The surface our binder covers is a mostly helical, largely hydrophobic patch, with a lysine on one side and a glutamate on the other. It belongs to an HPr domain-containing protein from Paenibacillus, and a 68-residue minibinder lays a four-stranded sheet across it.

Target sequence: MKALKITMQTDGFPVLFAKQLSQAAAAYTSEIRIIWEERNIISDVKSILGLMALEVKKGTVLTLTFDGSDEEQAMELEKLFE

Starting binder: GEVKKVSKEEAFALAYEASEKYGFEISEEELESGALLFDKNYPDYDVILALAKKPNGRYLYAVEVYPN

Modelled complex:
């Protein structure tokens, strides 16, 4: 399992961003989760509705986890949060 | 589109309003389930609409219309 931290550039996940991120994540077989540690909320990055449910604010730091055979390749998804 | 937090009644009304405005049909089964995702391409623009029921009974709603 690999993990990295990202910082939200927006309040929540605008639906177009949630679509772009989930589609990019779907290219990998790994389980990809996003964790809001302060609130103990875990969402599946491959789920548009799961991303929308996080309701984070700009500047919130979240943890991405990648667990599977292609987990190192899946870490490229970090670039979408820049 | 920004994600809005709304009542069940408002979420359903917004979904039907978008249906009429953009000319698509809504699955009543998806609305009743509390999870609706509509993602459709049109000649000049694309539409994504998302509706999600939260555990507290409130709904999240977003619609984005963007040029292709």
């Amino acid at each position: 399992m690999k993990a990295l931290k990202i910082t939200m550039q927006t309040d929540g996940f605008p639906v177009l961003f949630a679509k772009q991120l989930s589609q990019a994540a779907a290219a990998y077989t790994s389980e990809i989760r996003i964790i809001w540690e302060e609130r103990n909320i875990i969402s599946d990055v491959k789920s548009i509705l799961g991303l929308m449910a996080l309701e984070v604010k700009k500047g919130t730091v979240l943890t991405l986890t990648f667990d599977g055979s292609d987990e190192e390749q899946a870490m490229e998804l970090e670039k979408l949060f820049e | 589109g920004e994600v809005k937090k709304v009542s069940k009644e408002e979420a359903f009304a917004l979904a039907y309003e978008a249906s009429e405005k953009y000319g698509f049909e809504i699955s009543e089964e998806e609305l009743e389930s509390g999870a609706l995702l509509f993602d459709k391409n049109y000649p000049d623009y694309d539409v994504i609409l998302a509706l999600a029921k939260k555990p507290n009974g409130r709904y999240l709603y977003a619609v984005e219309v963007y040029p292709n």

The target offers nonpolar side chains at Val15, Leu16, Ile48, Leu49 and Met52, and charges at Lys19 and Glu55. All replacements are in the binder, and each mutant is built from, and compared with, the best design so far. Every structure and every change in binding is a computed prediction, unconfirmed by measurement.

What verdict would you give A35P+K54R+E64D for binding the target? Binder Ala35 grazes target Leu49, Lys54 forms a salt bridge with target Glu55, and Glu64 rests on target Leu16. Unfavourable: predicted binding goes down, and the mutant has no reliable pose. Proline may disturb the second strand, though any of the three replacements could be responsible.

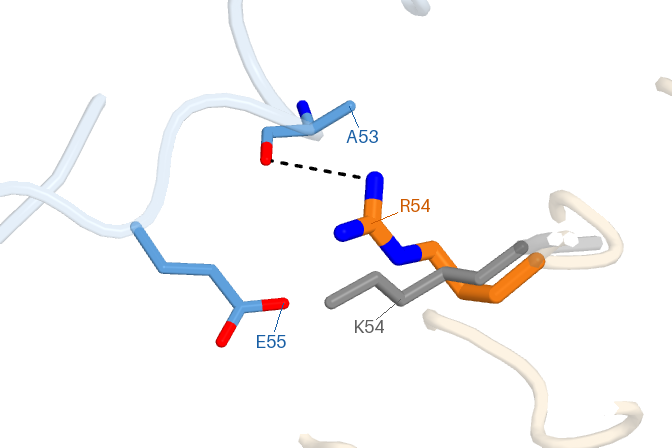
K54R near target Ala53 and Glu55, with the old side chain gray, the new one orange and target residues blue. Only one of the repeated predictions is pictured each time, with dashes for its possible hydrogen bonds; the discussion ignores those that don't recur across predictions.

Binder Val3, Ala52 and Ala62 touch target Met52, Leu49 and Val15, respectively. True or false: V3I+A52S+A62M would boost affinity? False; predicted affinity goes down. The new contacts are uncertain, but serine may be too polar beside a leucine, or methionine too long for its space.

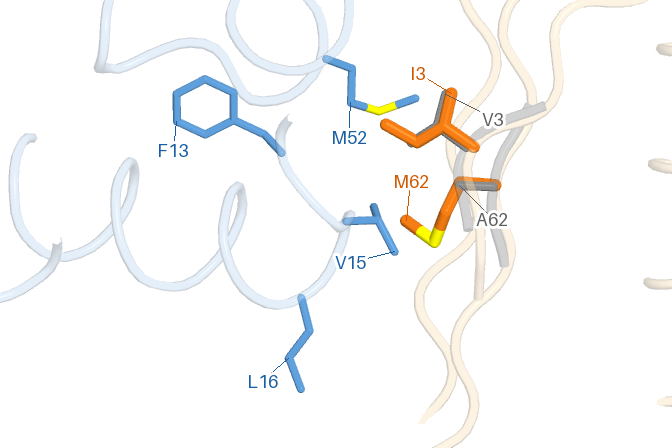
A62M and V3I, laid onto the earlier design's pose, with target Phe13, Val15, Leu16 and Met52.

Binder Leu37 lies against target Ile48, and Ala62 against target Val15. Should we expect L37F+A62P to leave binding intact, or change it? The prediction is a change, much for the worse, with no dependable pose. Proline lacks the backbone NH that helps pair strands, so the fourth strand may suffer, although phenylalanine could contribute too.

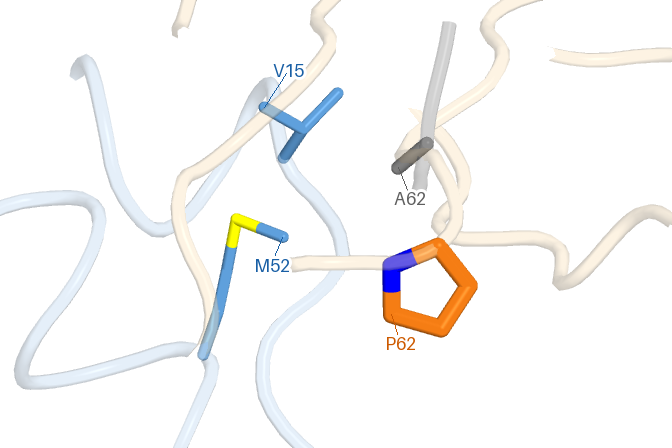
A62P, laid onto the earlier design's pose, with target Val15 and Met52.

How would you judge A35V+L37F, on the second strand, where Ala35 skims target Leu49 and Leu37 meets target Ile48? Unfavourable; computed binding falls. The binder cannot be placed with confidence. Both replacements are hydrophobic, so the difficulty may be bulk or shape.

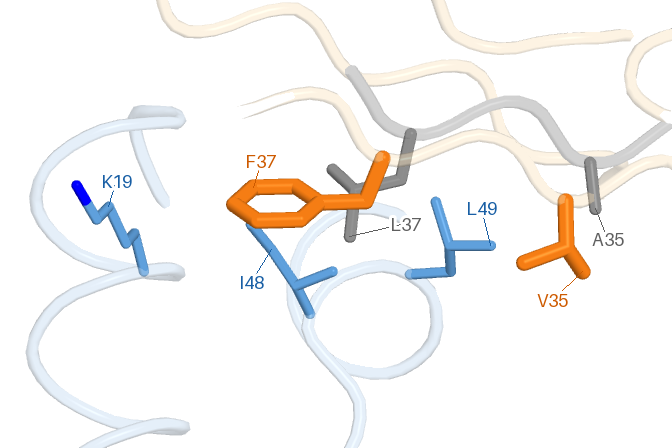
L37F and A35V with target Lys19, Ile48 and Leu49.

True or false: A52V+K54R+A62V would raise affinity? The old residues contact target Leu49, Glu55 and Val15, in that order. True, predicted affinity goes up, and this becomes the best design so far. Val52 stays on target Leu49, Arg54 keeps the salt bridge, and Val62 reaches target Met52 as well as Val15. Elsewhere, binder Leu37 gains target Leu49, and Glu64 gains target Val15. The valines plausibly fill space that the alanines leave open, but no single replacement can claim the credit.

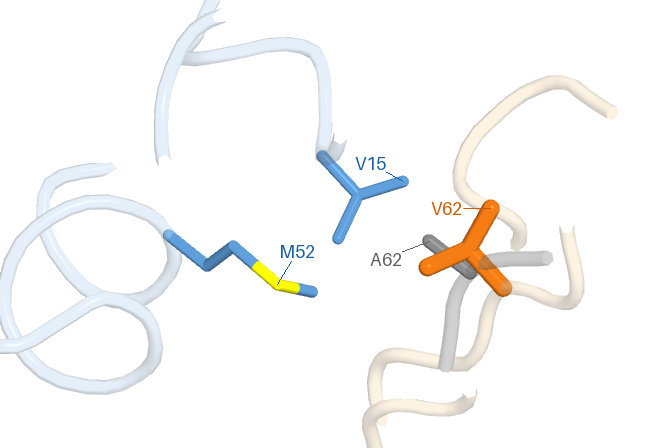
A62V with target Val15 and Met52.

Binder Leu36 brushes target Leu49, Val52 sits against it, and Leu37 spans it and target Ile48. Does L36I+L37Y+V52H leave binding intact, or change it? Modelled binding changes greatly for the worse. There is no trustworthy pose to inspect, but bulky rings bearing polar groups probably fit this aliphatic patch poorly.

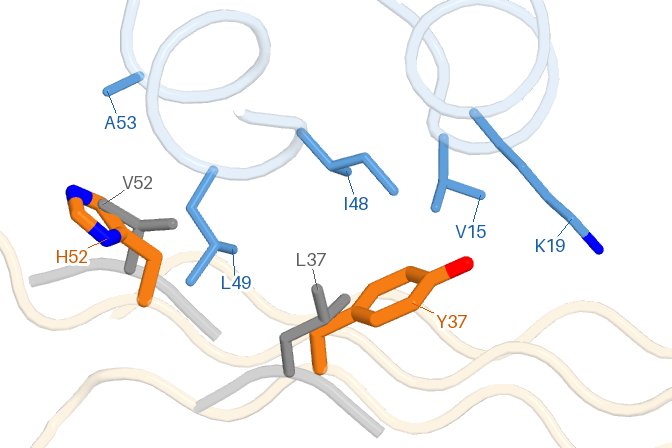
V52H and L37Y with target Val15, Lys19, Ile48, Leu49 and Ala53.

What is your verdict on A50F+L51A+E64K? Binder Ala50 meets target Met52, Leu51 just reaches target Leu49, and Glu64 covers target Val15 and Leu16. Very unfavourable; predicted binding drops steeply, and the pose is unresolved. Phenylalanine might crowd the methionine, alanine might loosen the binder's fold, and the charge reversal might also matter.

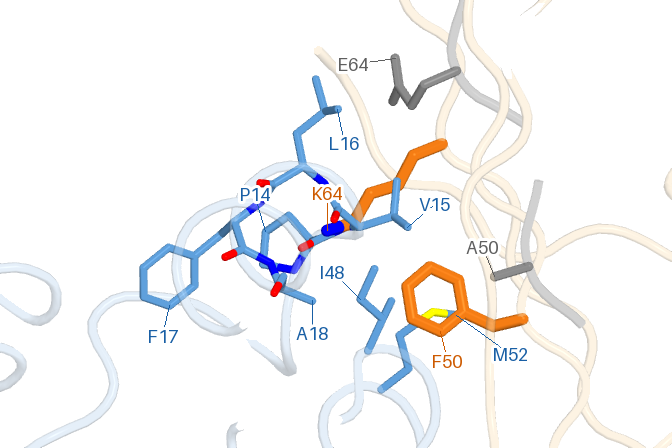
E64K and A50F, laid onto the earlier design's pose, with target residues including Val15, Leu16 and Met52.

Binder Ala35 and Leu37 face the target's Ile48 and Leu49 patch, while Glu64 lies on target Val15 and Leu16. True or false: A35E+L37E+E64A would strengthen binding? False; expected affinity goes far down. No clear pose emerges, but burying a carboxylate at position 37 against hydrophobic side chains is likely to be costly.

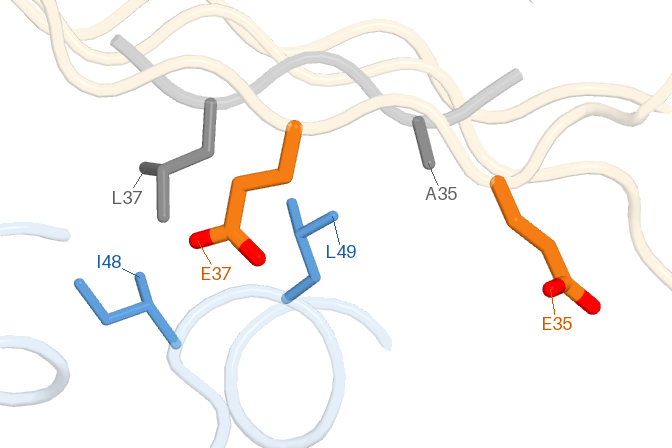
L37E and A35E with target Ile48 and Leu49.

Should we expect A35R alone to alter binding, given that Ala35 makes only glancing contact with target Leu49? It changes predicted binding for the better, and we carry it forward. Arg35 now packs against that leucine. Its long hydrocarbon stem probably supplies the contact while its charged tip stays in water.

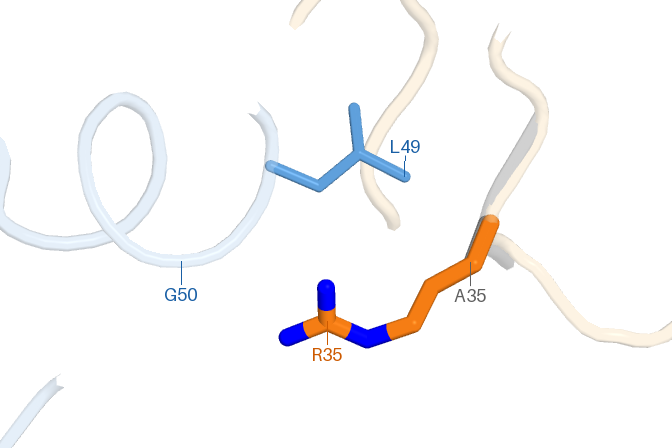
A35R with target Leu49 and Gly50.

Binder Asp39, on the second strand, leans on target Lys19 and forms a salt bridge with it. What verdict does D39E deserve? Strongly unfavourable; computed binding falls sharply, leaving no reliable pose. The charge is the same, so the extra methylene may be hard to accommodate in this setting.

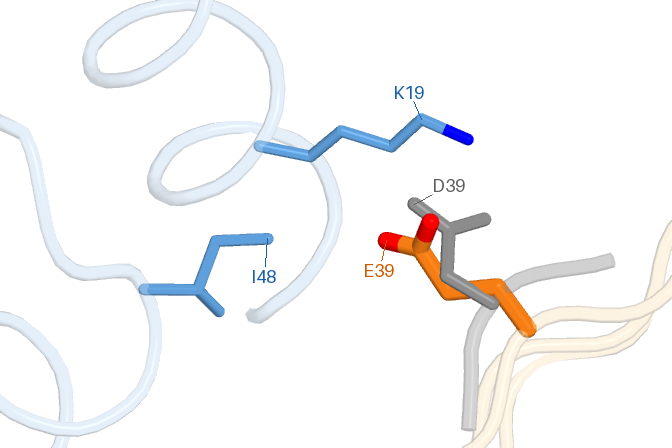
D39E with target Lys19 and Ile48.

True or false: V3A+L37K would boost affinity? Binder Val3, in a loop, touches target Met52, and Leu37 covers target Ile48 and Leu49. False; predicted affinity is far lower. With the pose uncertain, we can only infer a cost from trimming one hydrophobic contact and putting a charge into another.

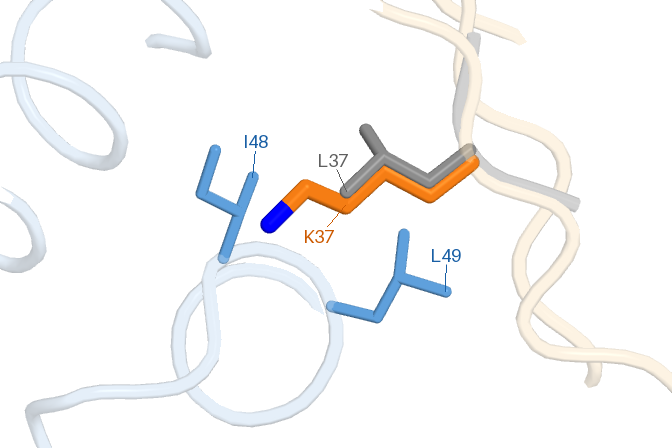
L37K, laid onto the earlier design's pose, with target Ile48 and Leu49.

The binder's own Ile48, on the third strand, contacts target Val15 and Lys19. Will I48L leave binding intact, or change it? It changes modelled binding, and much for the worse. Leucine touches the same target residues, so the contacts do not explain the loss. Perhaps isoleucine's branch next to the backbone suits this strand better.

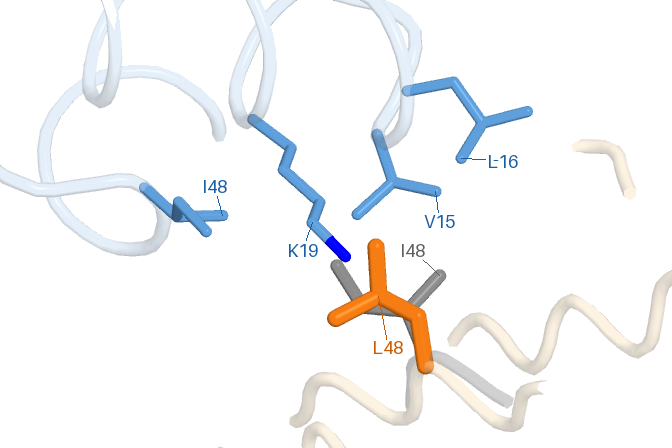
I48L with target Val15, Leu16, Lys19 and Ile48.

How would you rate Y66M, where Tyr66 of the fourth strand rests on target Leu16 and hydrogen-bonds to target Lys19? Neutral; predicted binding is about flat, and tyrosine stays. Methionine keeps the leucine contact without the hydrogen bond, suggesting that this bond adds little.

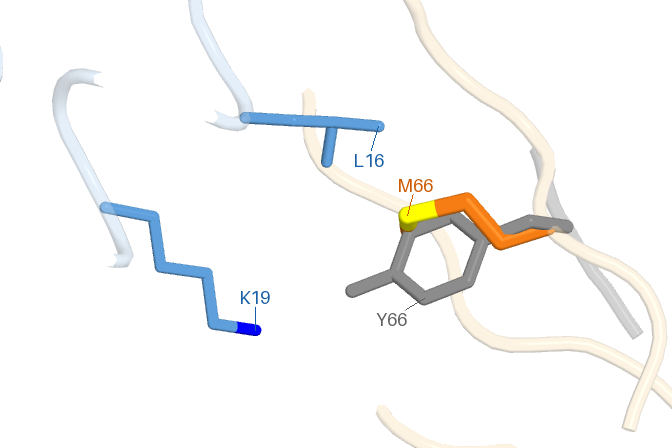
Y66M with target Leu16 and Lys19.

Binder Val52, on the third strand, sits against target Leu49. True or false: V52M would improve affinity? False; computed affinity stays roughly level, and valine is retained. Methionine reaches target Ala53 as well as Leu49, but the cost of ordering a flexible side chain may offset that gain.

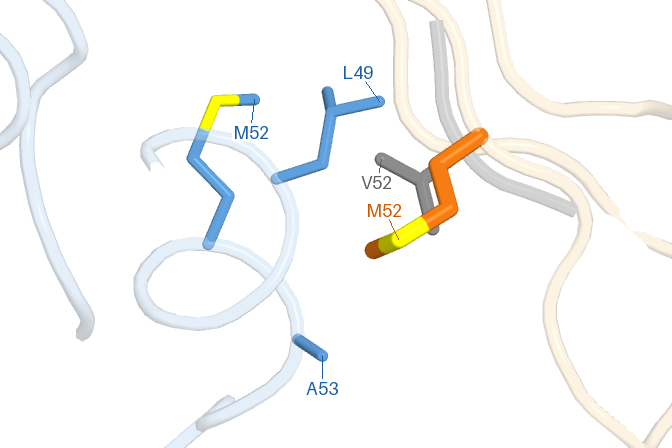
V52M with target Leu49, Met52 and Ala53.

Should we expect N56D to leave binding intact, or change it? Binder Asn56 lies in a loop, with no lasting target contact. Predicted binding changes for the better, making this mutant the best design so far. Asp56 has no lasting contact either, but nearby Arg54 now packs against target Ala53 and hydrogen-bonds to its backbone. Meanwhile, binder Glu64 loses target Leu16, and Tyr66 loses its hydrogen bond to target Lys19. The benefit seems indirect, perhaps because aspartate helps position the arginine.

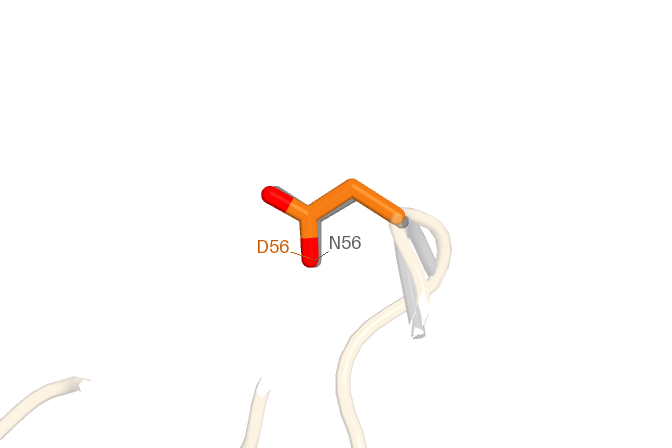
N56D, with no target residue close enough to be drawn.

What verdict would you give D39E in this updated binder, where Asp39 still packs and pairs with target Lys19? Unfavourable again; predicted binding goes far down. This time we can see that Glu39 keeps the salt bridge but loses the packing, so a matching charge apparently does not ensure a good fit.

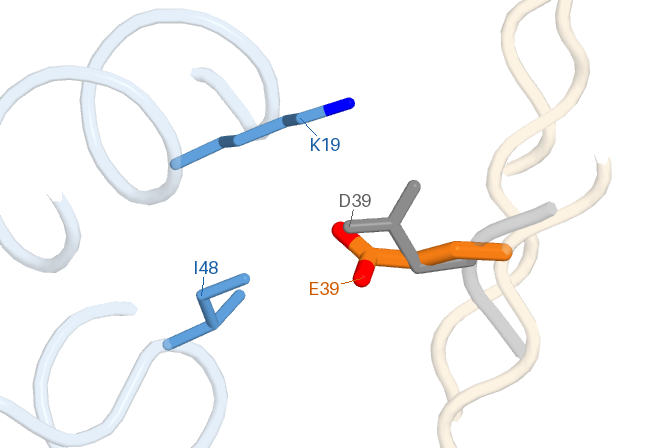
D39E with target Lys19 and Ile48.

Binder Ala13 belongs to the first helix and has no persistent target contact. True or false: A13D would boost affinity? False; expected affinity stays about level, and alanine remains. Aspartate does not engage the target either, which probably explains the indifference.

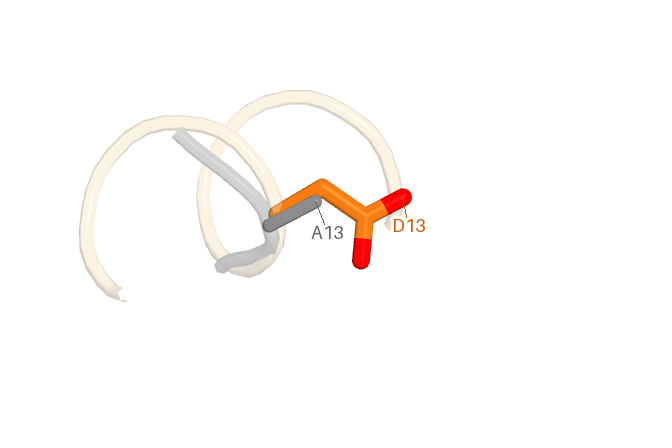
A13D, with no target residue near enough to show.

Binder Phe38 has no stable target contact, while its neighbour Asp39 holds target Lys19. Does F38K+D39E leave binding intact, or change it? It changes predicted binding for the better, and both replacements are kept. Glu39 again forms the salt bridge without packing, and Lys38 stays off the target. Binder Glu64 regains target Leu16, while binder Ile48 loses target Lys19. Since D39E alone fares far worse in this same design, F38K makes the difference in its company, possibly by adjusting the strand or the local charge. The contacts do not settle how, and we have no result for F38K alone.

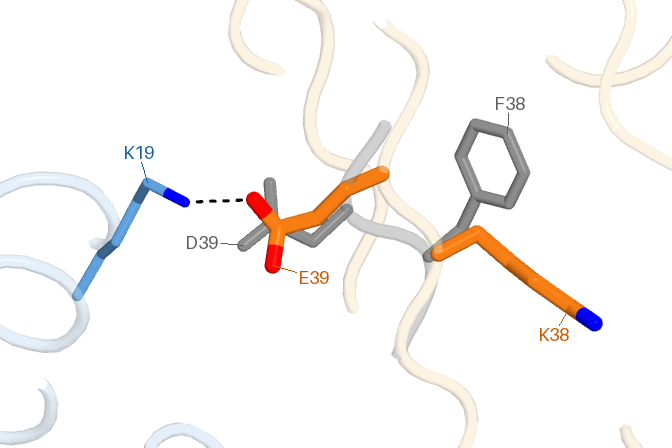
D39E and F38K with target Lys19.

What is your verdict on E64V, where Glu64 of the fourth strand lies over target Val15 and Leu16? Very unfavourable; modelled binding falls steeply, so glutamate stays. Valine touches the same residues, binder Tyr66 recovers its hydrogen bond to target Lys19, and binder Lys5 loses its packing against target Glu55. Those shifts hardly explain so large a loss, though glutamate's length or charge may matter.

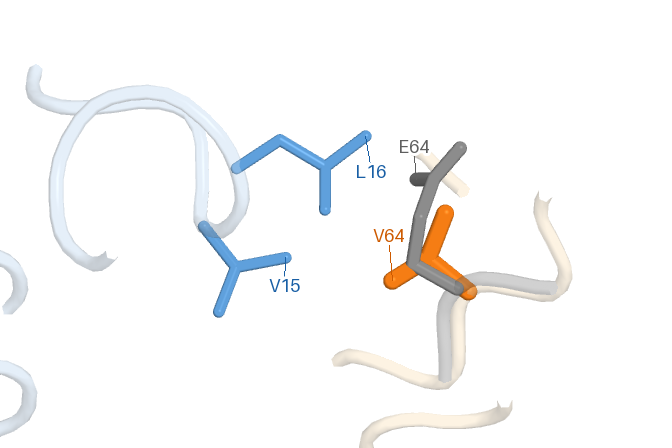
E64V with target Val15 and Leu16.

The best design overall carries A35R+F38K+D39E+A52V+K54R+N56D+A62V. It is predicted to bind far better than the starting binder, and its interface is modelled with confidence.

Final binder: GEVKKVSKEEAFALAYEASEKYGFEISEEELESGRLLKEKNYPDYDVILALVKRPDGRYLYVVEVYPN

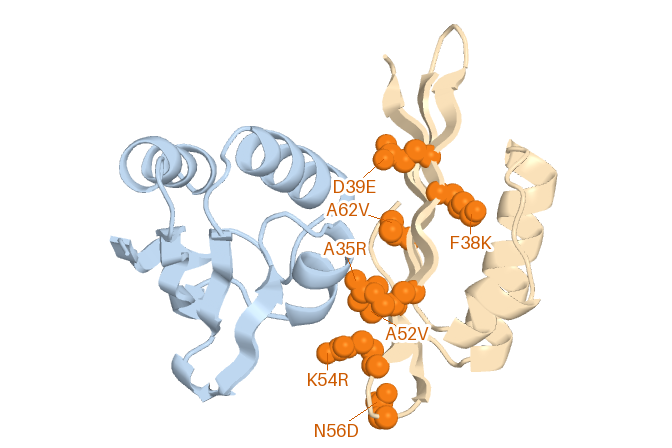
The whole final complex, with the target pale blue, the binder pale orange and side chains that differ from the start as orange spheres.

So what does this target want from a binder? At the centre, the predictions favour modest aliphatic side chains: Leu37 on target Ile48 and Leu49, the binder's Ile48 on target Val15, and Val62 on target Val15 and Met52. Binder Val3, Ala50 and Leu60 also gather around that methionine. Binder position 52 accepts valine or methionine, although Val52 is not among the final contacts.

Around this centre, they favour longer, mostly charged side chains. Binder Lys5 and Arg54 pair with target Glu55, and Arg54 also holds the backbone of target Ala53, perhaps helped by binder Asp56. Target Lys19 pairs with an acid at position 39, where glutamate is favoured only together with Lys38. Binder Arg35 covers target Leu49, Glu64 lies over target Val15 and Leu16, and either tyrosine or methionine at 66 serves target Leu16.

The predictions argue against leucine at binder position 48, valine at 64 and glutamate at 39 on its own. Less directly, since these replacements come only in combinations, they also discourage prolines in the strands, rings or charges at 37, a bulky residue at 50 and polar residues at 52.